The target is a cyclase/dehydrase from Prosthecochloris, or possibly one domain of it. The site is largely hydrophobic and has two parts: a strand-and-loop segment, and a helical stretch with the loop leading into it. Structures and binding outcomes here are all computed, and none of the binders has been made or assayed.

Target sequence: MPLTLTMTIRRSLKTGASGTAVFRLLSDIARSASFFPKIETISDLGSNTWRFETERIGIGSYTILQLSVISRYQFDKEQGIISWAPAGAAEHLKVEGHWEILQHPDGCHILLTAQGTHEINLPEFMKNLLAPLIRLEAEILVNCFLDNLKKKLEEEKS

Starting 63-residue minibinder: PKREAYRMKLGGIPLIVIKEDNGDDYRITVIYDDEDGEIIFTVTSPDEDLVYDRGSNFLKTLL

Folding the sequences together gives this model.
């Protein structure tokens, strides 16, 4: 039976940037997706659907030579919500989640909720051995994204 | 006694990971997958969770 590993990551970020600026940046998928390390290609498939292809991430021969994630986005400027859901049929990694942009008088709070589901064809002992490494890699990628986002918002503000 | 082996690359390094269930204890061994086949990590314990934890922590050092 193929093994399914599900990981949920929640993060928050405070910024002096306006909610409008944050929403504009995060809704520019080609630009904001480049904040992830090791992105090789970002492809616009139309209808708010994007394909992301990575260099090798995580565990060598298990993270296939190149991971492909296909996500369909929805943008709600009134609520300050940007969400995505899986749109590919044959993906080994499916991601979903949303940004919530909460406006304040001196900036905004940016909340991330992201969930990844990875189908892994590994023996049980390898799943038990590697699951902590896979979770660590996912957390590192998200933290790196947030660091780049914060840096970019500070650059545009000044 | 049950023995499972798995070939992988981690951080570009070709490895063989071996788990043994010896009845009384468990062992994880990590070997370079090359001509010399050097053992670079091993741990043995009757506590299976400990063996996995120590193995996982070692593999993290190779990333």
């Amino acid at each position: 039976m193929p093994l399914t590993l599900t990981m949920t990551i929640r993060r928050s970020l405070k910024t002096g940037a306006s909610g409008t600026a944050v929403f504009r940046l995060l809704s520019d998928i080609a630009r904001s997706a480049s904040f992830f390390p090791k992105i090789e290609t970002i492809s616009d498939l139309g209808s708010n659907t994007w394909r992301f292809e990575t260099e090798r991430i995580g565990i060598g021969s298990y993270t296939i030579l190149q991971l492909s994630v296909i996500s369909r986005y929805q943008f709600d400027k009134e609520q300050g919500i940007i969400s995505w859901a899986p749109a590919g049929a044959a993906e080994h990694l499916k991601v979903e989640g949303h940004w919530e942009i909460l406006q304040h008088p001196d900036g905004c709070h940016i909340l991330l909720t992201a969930q990844g589901t990875h189908e892994i064809n590994l023996p049980e002992f390898m799943k038990n051995l590697l699951a902590p490494l896979i979770r660590l890699e996912a957390e590192i990628l998200v933290n790196c994204f947030l660091d780049n986002l914060k840096k970019k918002l500070e650059e545009e503000k000044s | 006694p049950k023995r499972e082996a798995y070939r992988m690359k981690l951080g570009g390094i070709p490895l063989i990971v071996i788990k043994e269930d010896n009845g009384d204890d468990y062992r994880i061994t990590v070997i370079y997958d090359d001509e010399d086949g050097e053992i670079i990590f091993t741990v043995t314990s009757p506590d299976e969770d400990l063996v996995y934890d120590r193995g996982s922590n070692f593999l993290k050092t190779l990333l």

On the target, the first part spans I59, G60, S61 and Y62. The second comprises loop residues L122 and P123 and helical residues F125, M126, N128, L129, L130, P132 and L133. The binder meets them with two strands, a helix and its terminal loop. Changes are always to the binder, and each candidate is compared with the baseline, the best design up to that point.

## Candidate 1

Two helix residues change: G to Y at position 55 and K to E at position 60. G55 only grazes target L129, while K60 rests against P132 and L133. The candidate is far less likely to bind, by the model, and no reliable pose emerges. Added bulk or the reversed charge could be responsible.

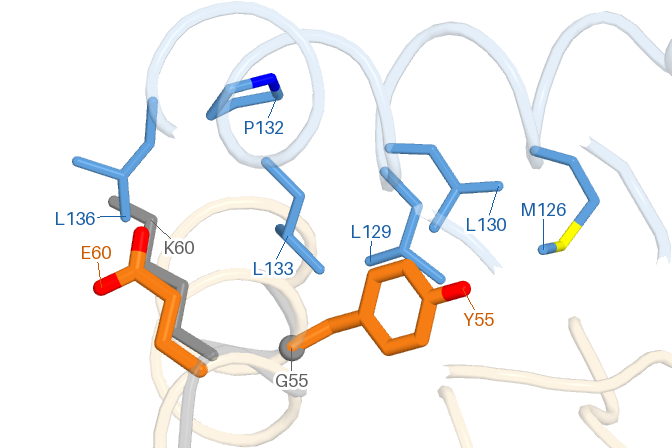
G55Y and K60E overlaid on the baseline pose near L129, P132 and L133, with old side chains gray, new ones orange and target residues blue. Here and below, any dashes link polar atoms that lie close in one sampled model; only those that persist from model to model count as bonds in the text.

## Candidate 2

Y to M at position 6 accompanies G to Y at position 55. Y6, on the first strand, contacts target Y62, L122, P123, F125 and M126, whereas G55 scarcely reaches L129. Predicted binding is weaker. The pose shifts: M6 meets I59, L129 and L130, while Y55 lies against L129 and P132 and hydrogen-bonds to the L129 backbone. These contacts apparently do not compensate for leaving the original arrangement.

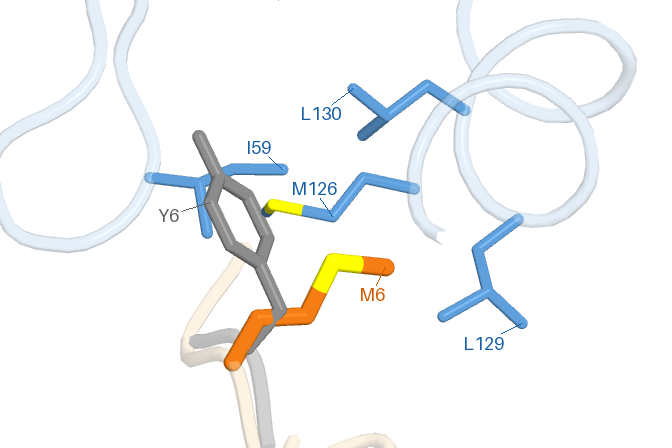
Y6M near target I59, M126, L129 and L130, with the old binder overlaid on the new pose.

## Candidate 3

The changes are E to K at position 4, on the first strand, and L to F at position 63, in the terminal loop. E4 touches target F125, and L63 touches L133. The result is inferior by the score. The model cannot place it with confidence, so contacts offer no explanation.

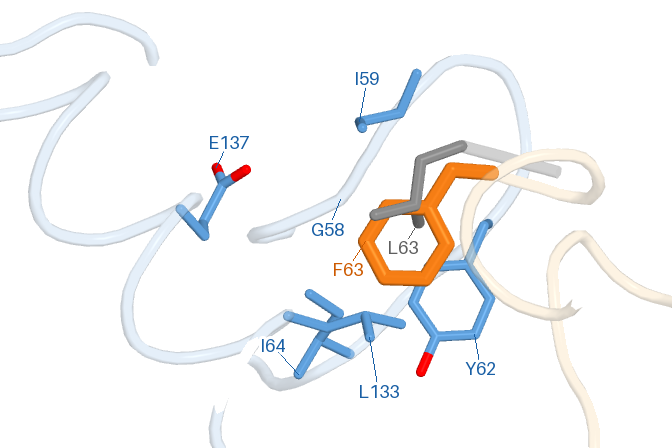
L63F near target I59, Y62 and L133.

## Candidate 4

Here Y becomes W at position 6 and S becomes L at position 56. Y6 sits among target Y62, L122, P123, F125 and M126, and S56, on the helix, hydrogen-bonds to the L129 backbone. Predicted binding is greatly reduced, with no dependable pose. Leucine lacks the hydroxyl for that bond and tryptophan may be too large, but the effects cannot be separated.

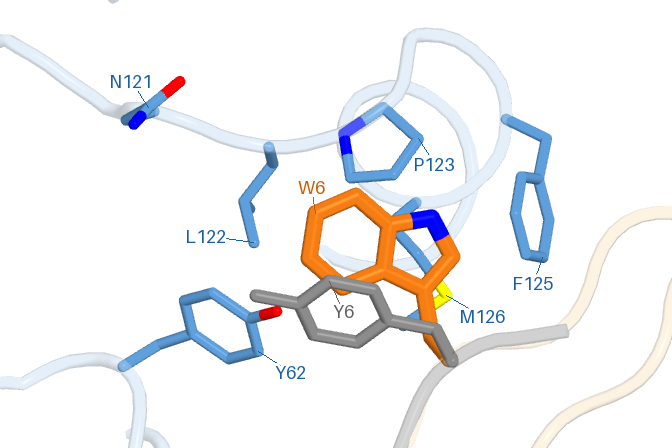
Y6W overlaid on the baseline pose near target Y62, P123, F125 and M126.

## Candidate 5

E to M at position 4 is paired with L to R at position 10, both on the first strand. E4 contacts target F125, and L10 contacts I59 and L133. Predicted binding is much weaker, and the placement is uncertain. A charge between two aliphatic target residues is a plausible cost, although M4 may contribute.

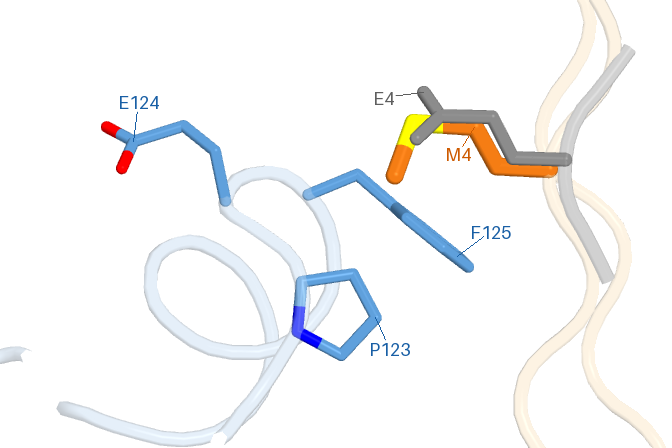
E4M overlaid on the baseline pose near target P123, E124 and F125.

## Candidate 6

This candidate carries Y to M at position 6 and L to Y at position 59. Y6 contacts target Y62 and the patch from L122 to M126; the binder's helical L59 lies against L129 and L133. By the score it is far inferior, and it has no trustworthy pose. Losing one ring may leave a gap, while adding the other may crowd the helices.

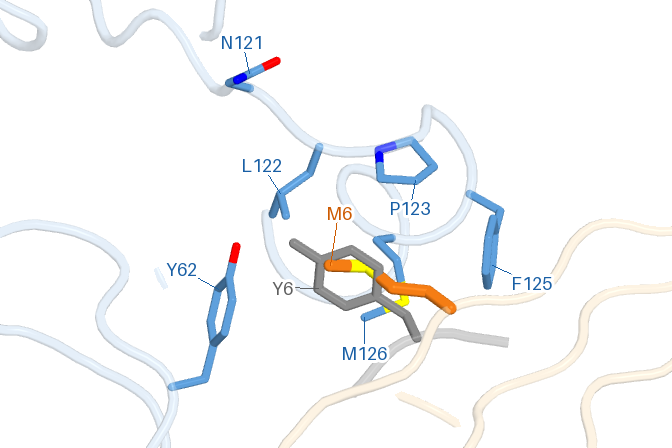
Y6M near target Y62, L122, P123, F125 and M126.

## Candidate 7

The first strand receives Y to F at position 6 and L to F at position 10. Y6 touches target Y62, L122, P123, F125 and M126, and L10 touches I59 and L133. Predicted binding is improved, and both changes enter the baseline. F6 keeps all those partners except Y62, and F10 keeps both. A ring without a hydroxyl may suit the nonpolar patch, and F10 may fill more space, but neither change is tested alone.

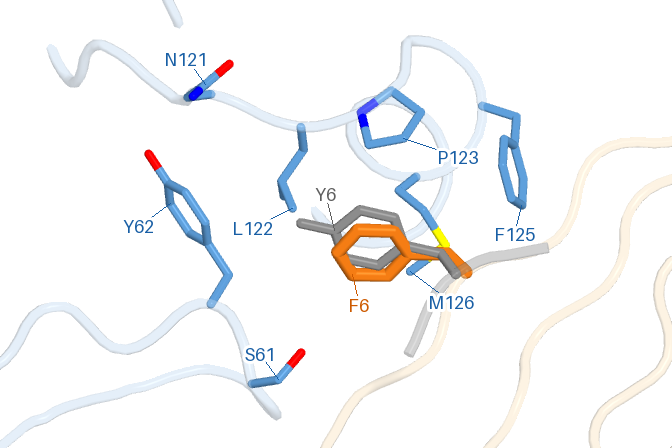
Y6F near target Y62, L122, P123, F125 and M126.

## Candidate 8

A to E at position 5 joins M to L at position 8, both on the first strand. In the new baseline, A5 just brushes target F125, and M8 lightly touches I59, G60, S61, M126 and L130. Predicted binding is essentially unchanged, so neither change is kept. E5 remains peripheral and L8 settles against Y62, suggesting that leucine is an adequate hydrophobic substitute.

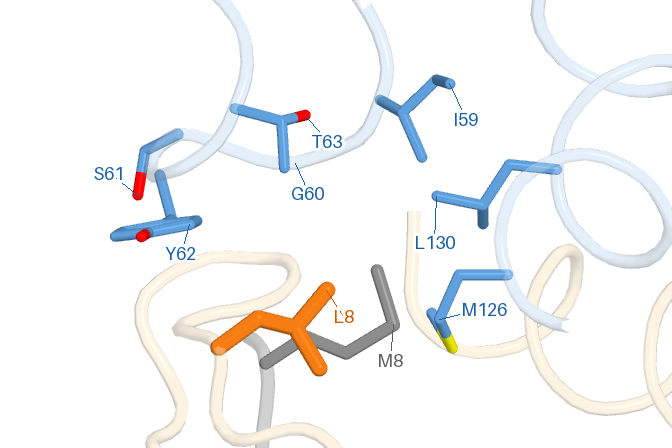
M8L near target I59, Y62, M126 and L130.

## Candidate 9

The changes are R to T at position 7, on the first strand, and V to I at position 17, on the second. R7 has no consistent target contact, while V17 rests on M126. This candidate is more likely to bind, by the model, and becomes the baseline. T7 likewise lacks a consistent partner, and I17 still meets M126, so the contacts do not explain the gain. Isoleucine's extra carbon may tighten the packing, or threonine may favor the strand conformation.

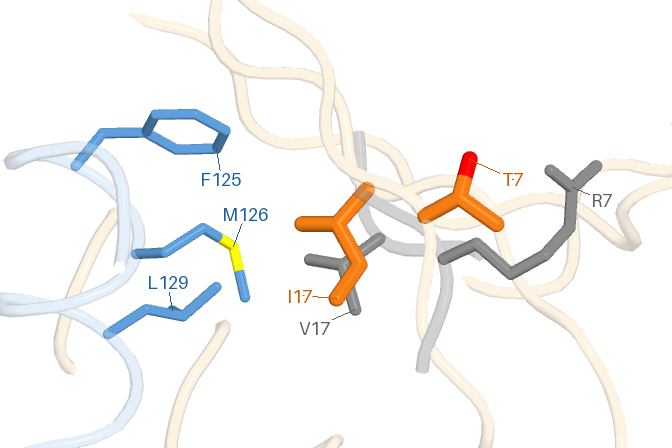
V17I and R7T, shown with target F125, M126 and L129.

## Candidate 10

F to L at position 6 is combined with F to Y at position 10. F6 contacts target L122, P123, F125 and M126, and F10 now contacts I59. Predicted binding is sharply reduced. L6 reaches only P123 and M126, and Y10 trades I59 for L133. Binder M8 also loses L130, and L63 loses L133. Leucine seems to cover too little of the patch, though the added hydroxyl could matter too.

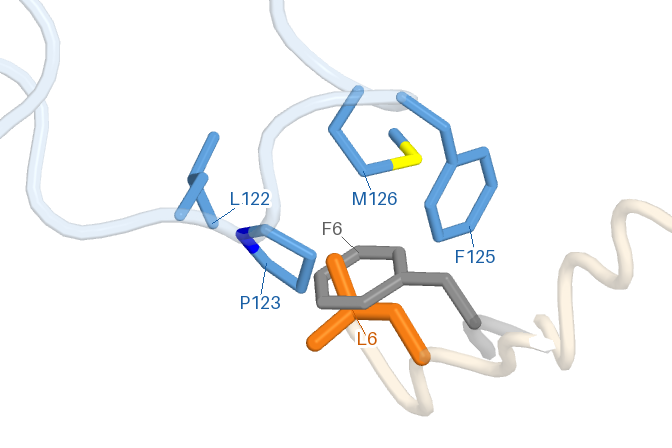
F6L near target L122, P123, F125 and M126.

## Candidate 11

F to L at position 6 comes with Y to Q at position 52. F6 covers target L122, P123, F125 and M126. Y52, on the helix, lies against F125, N128 and L129 and hydrogen-bonds to N128. The candidate is much less likely to bind, by the model. L6 touches Y62, P123 and M126, Q52 only touches N128, and binder K9 loses its backbone hydrogen bonding to S61. New contacts from binder K2, E4 and M8 apparently cannot replace two rings around F125.

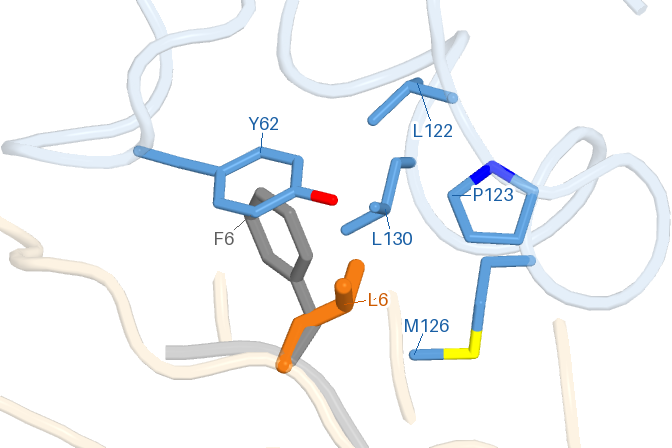
F6L near target Y62, P123 and M126, with the old binder overlaid on the new pose.

## Candidate 12

E changes to M at position 4 and F to L at position 6. Both original residues touch target F125, and F6 also touches L122, P123 and M126. The score places this candidate as far inferior. M4 retains F125, but L6 again loses L122 and F125, making the missing ring the likelier cause.

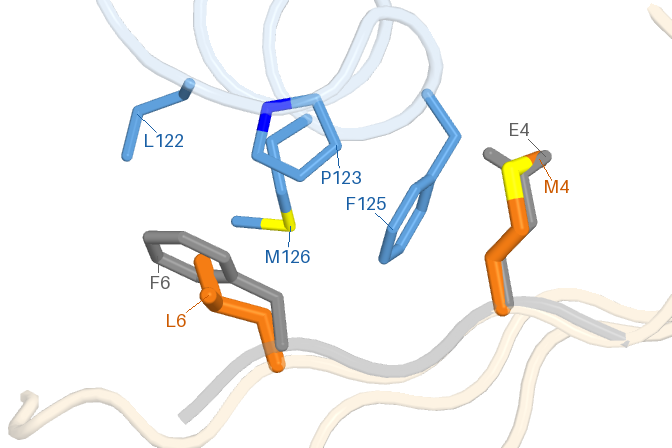
F6L and E4M near target L122, P123, F125 and M126.

## Candidate 13

M to I at position 8 accompanies K to Y at position 19, on the second strand. M8 now sits against target Y62 and L130, and K19 against F125. Predicted binding is weaker. I8 only skims M126 and L130, although Y19 keeps F125 and binder F10 gains L133. Isoleucine branches close to the backbone and may lack the reach of methionine or leucine, but Y19 could share the cost.

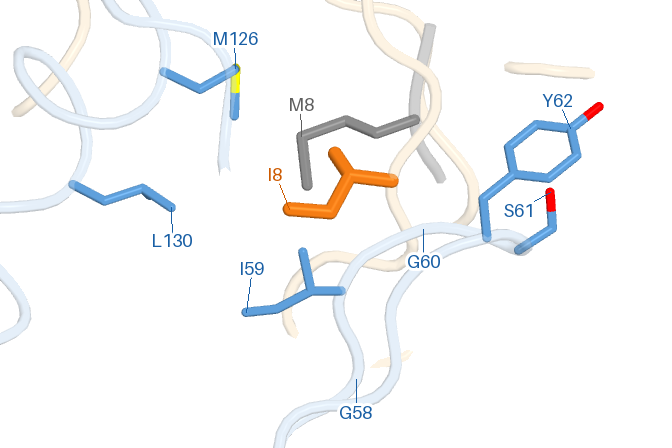
M8I near target Y62, M126 and L130.

## Candidate 14

The changes are A to L at position 5 and F to L at position 6. A5 hardly touches target F125, whereas F6 contacts L122, P123, F125 and M126. Predicted binding is far weaker. L5 stays peripheral and L6 keeps only P123 and M126. Binder M8 loses Y62 and L130, and K9 loses a backbone hydrogen bond to S61. The recurring pattern suggests that F6 helps seat the whole strand.

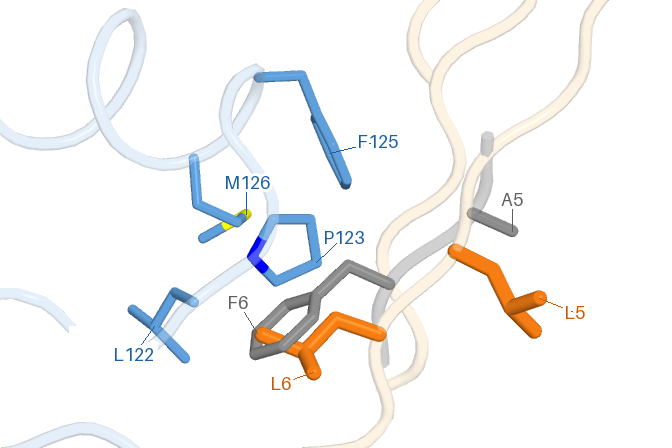
F6L and A5L near target L122, P123, F125 and M126.

## Candidate 15

F to K at position 6 is paired with K to N at position 9. F6 occupies the target patch from L122 to M126, and K9 hydrogen-bonds to S61 through backbone atoms. By the model, binding is far less likely, and no pose is reliable. Asparagine could in principle keep backbone bonds, so a charge in the hydrophobic patch is the stronger suspect.

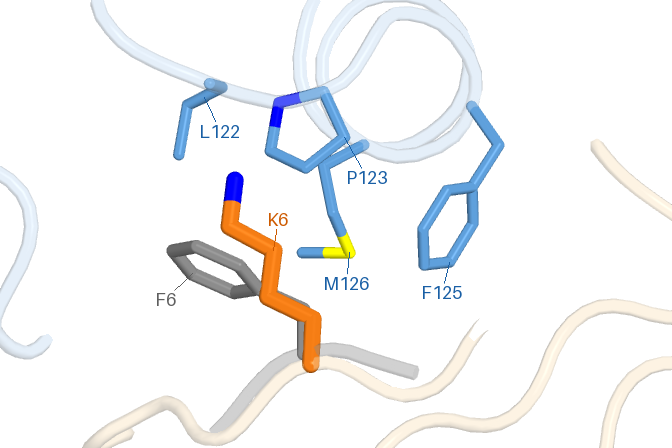
F6K overlaid on the baseline pose near target L122, P123, F125 and M126.

## Candidate 16

F becomes Q at position 6 and M becomes T at position 8. F6 contacts target L122, P123, F125 and M126, and M8 contacts Y62 and L130. Predicted binding is severely reduced, leaving the pose unresolved. Two smaller, polar residues probably cover this nonpolar surface poorly.

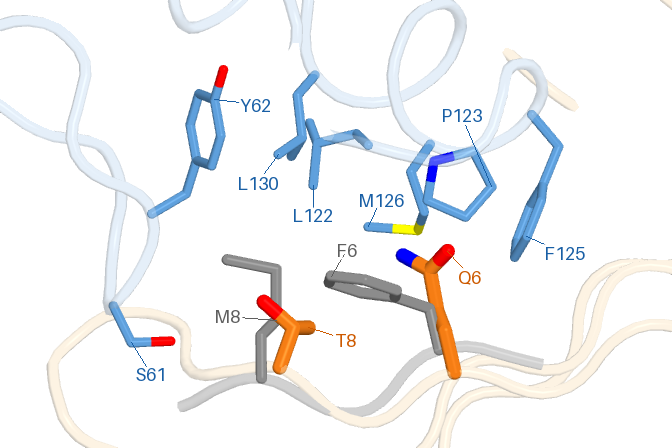
F6Q and M8T overlaid on the baseline pose near target Y62, F125, M126 and L130.

## Candidate 17

E to V at position 4 joins L to Q at position 63. E4 touches target F125, and L63 touches I59 and L133. The candidate is about level by the score, and the baseline stands. V4 keeps F125, Q63 keeps only I59, and binder F10 gains G60. Both changed positions may lie near the rim, where polarity matters less.

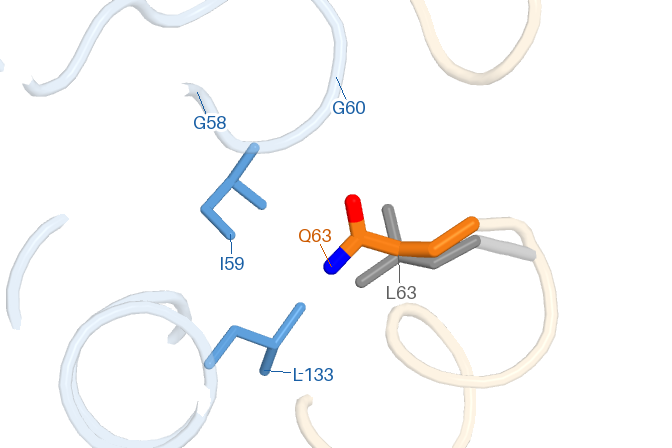
L63Q near target I59, G60 and L133.

## Candidate 18

The changes are E to I at position 4 and I to Q at position 17. E4 rests on target F125, and I17 on M126. Predicted binding is much weaker, and the model finds no convincing pose. Since the similar valine is tolerated at position 4, a polar amide against M126 is the likelier problem.

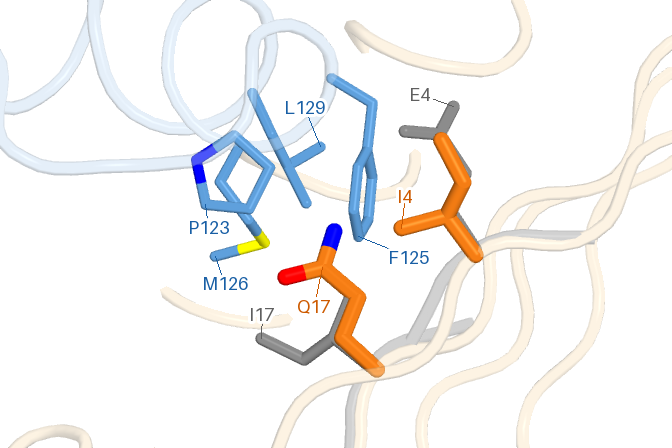
I17Q and E4I overlaid on the baseline pose near target F125, M126 and L129.

## The resulting design

Candidate 9 is the best overall, carrying Y to F at position 6, R to T at position 7, L to F at position 10 and V to I at position 17. Its predicted binding is far stronger than that of the starting design, and its interface is modelled with confidence.

Final sequence: PKREAFTMKFGGIPLIIIKEDNGDDYRITVIYDDEDGEIIFTVTSPDEDLVYDRGSNFLKTLL

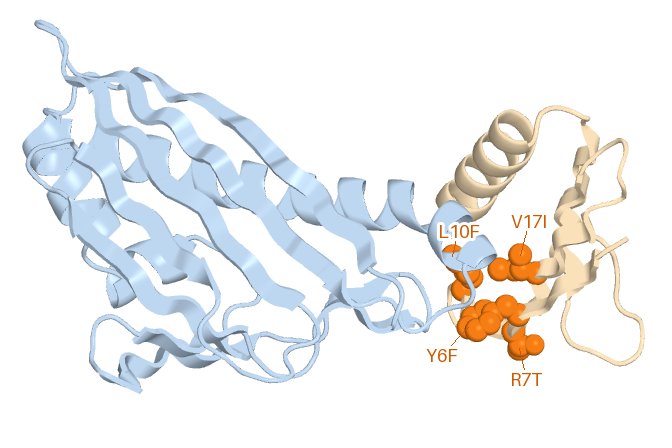
The final complex, with the target pale blue, the binder pale orange and side chains that differ from the start as orange spheres.

## What the predictions favor

Changes come in pairs, so these preferences are inferences. The clearest is phenylalanine at binder position 6, against target L122, P123, F125 and M126. Tyrosine is workable there, but every candidate with leucine, methionine, tryptophan, lysine or glutamine fares worse.

The predictions also favor hydrophobic residues nearby: methionine or leucine at position 8 against Y62, phenylalanine at position 10 against I59, and isoleucine at position 17 against M126. The binder's K9 backbone pairs with target S61. On the binder helix, Y52 covers F125, N128 and L129, S56 hydrogen-bonds to the L129 backbone, and L59 and K60 rest on L129 and L133, respectively. Positions 4, 5 and 63 accept some substitutions without predicted benefit.

The predictions argue against polar or charged side chains at positions 6, 8, 10 and 17, isoleucine at position 8, tyrosine at positions 55 and 59, and giving up the Y52 ring or the S56 hydroxyl.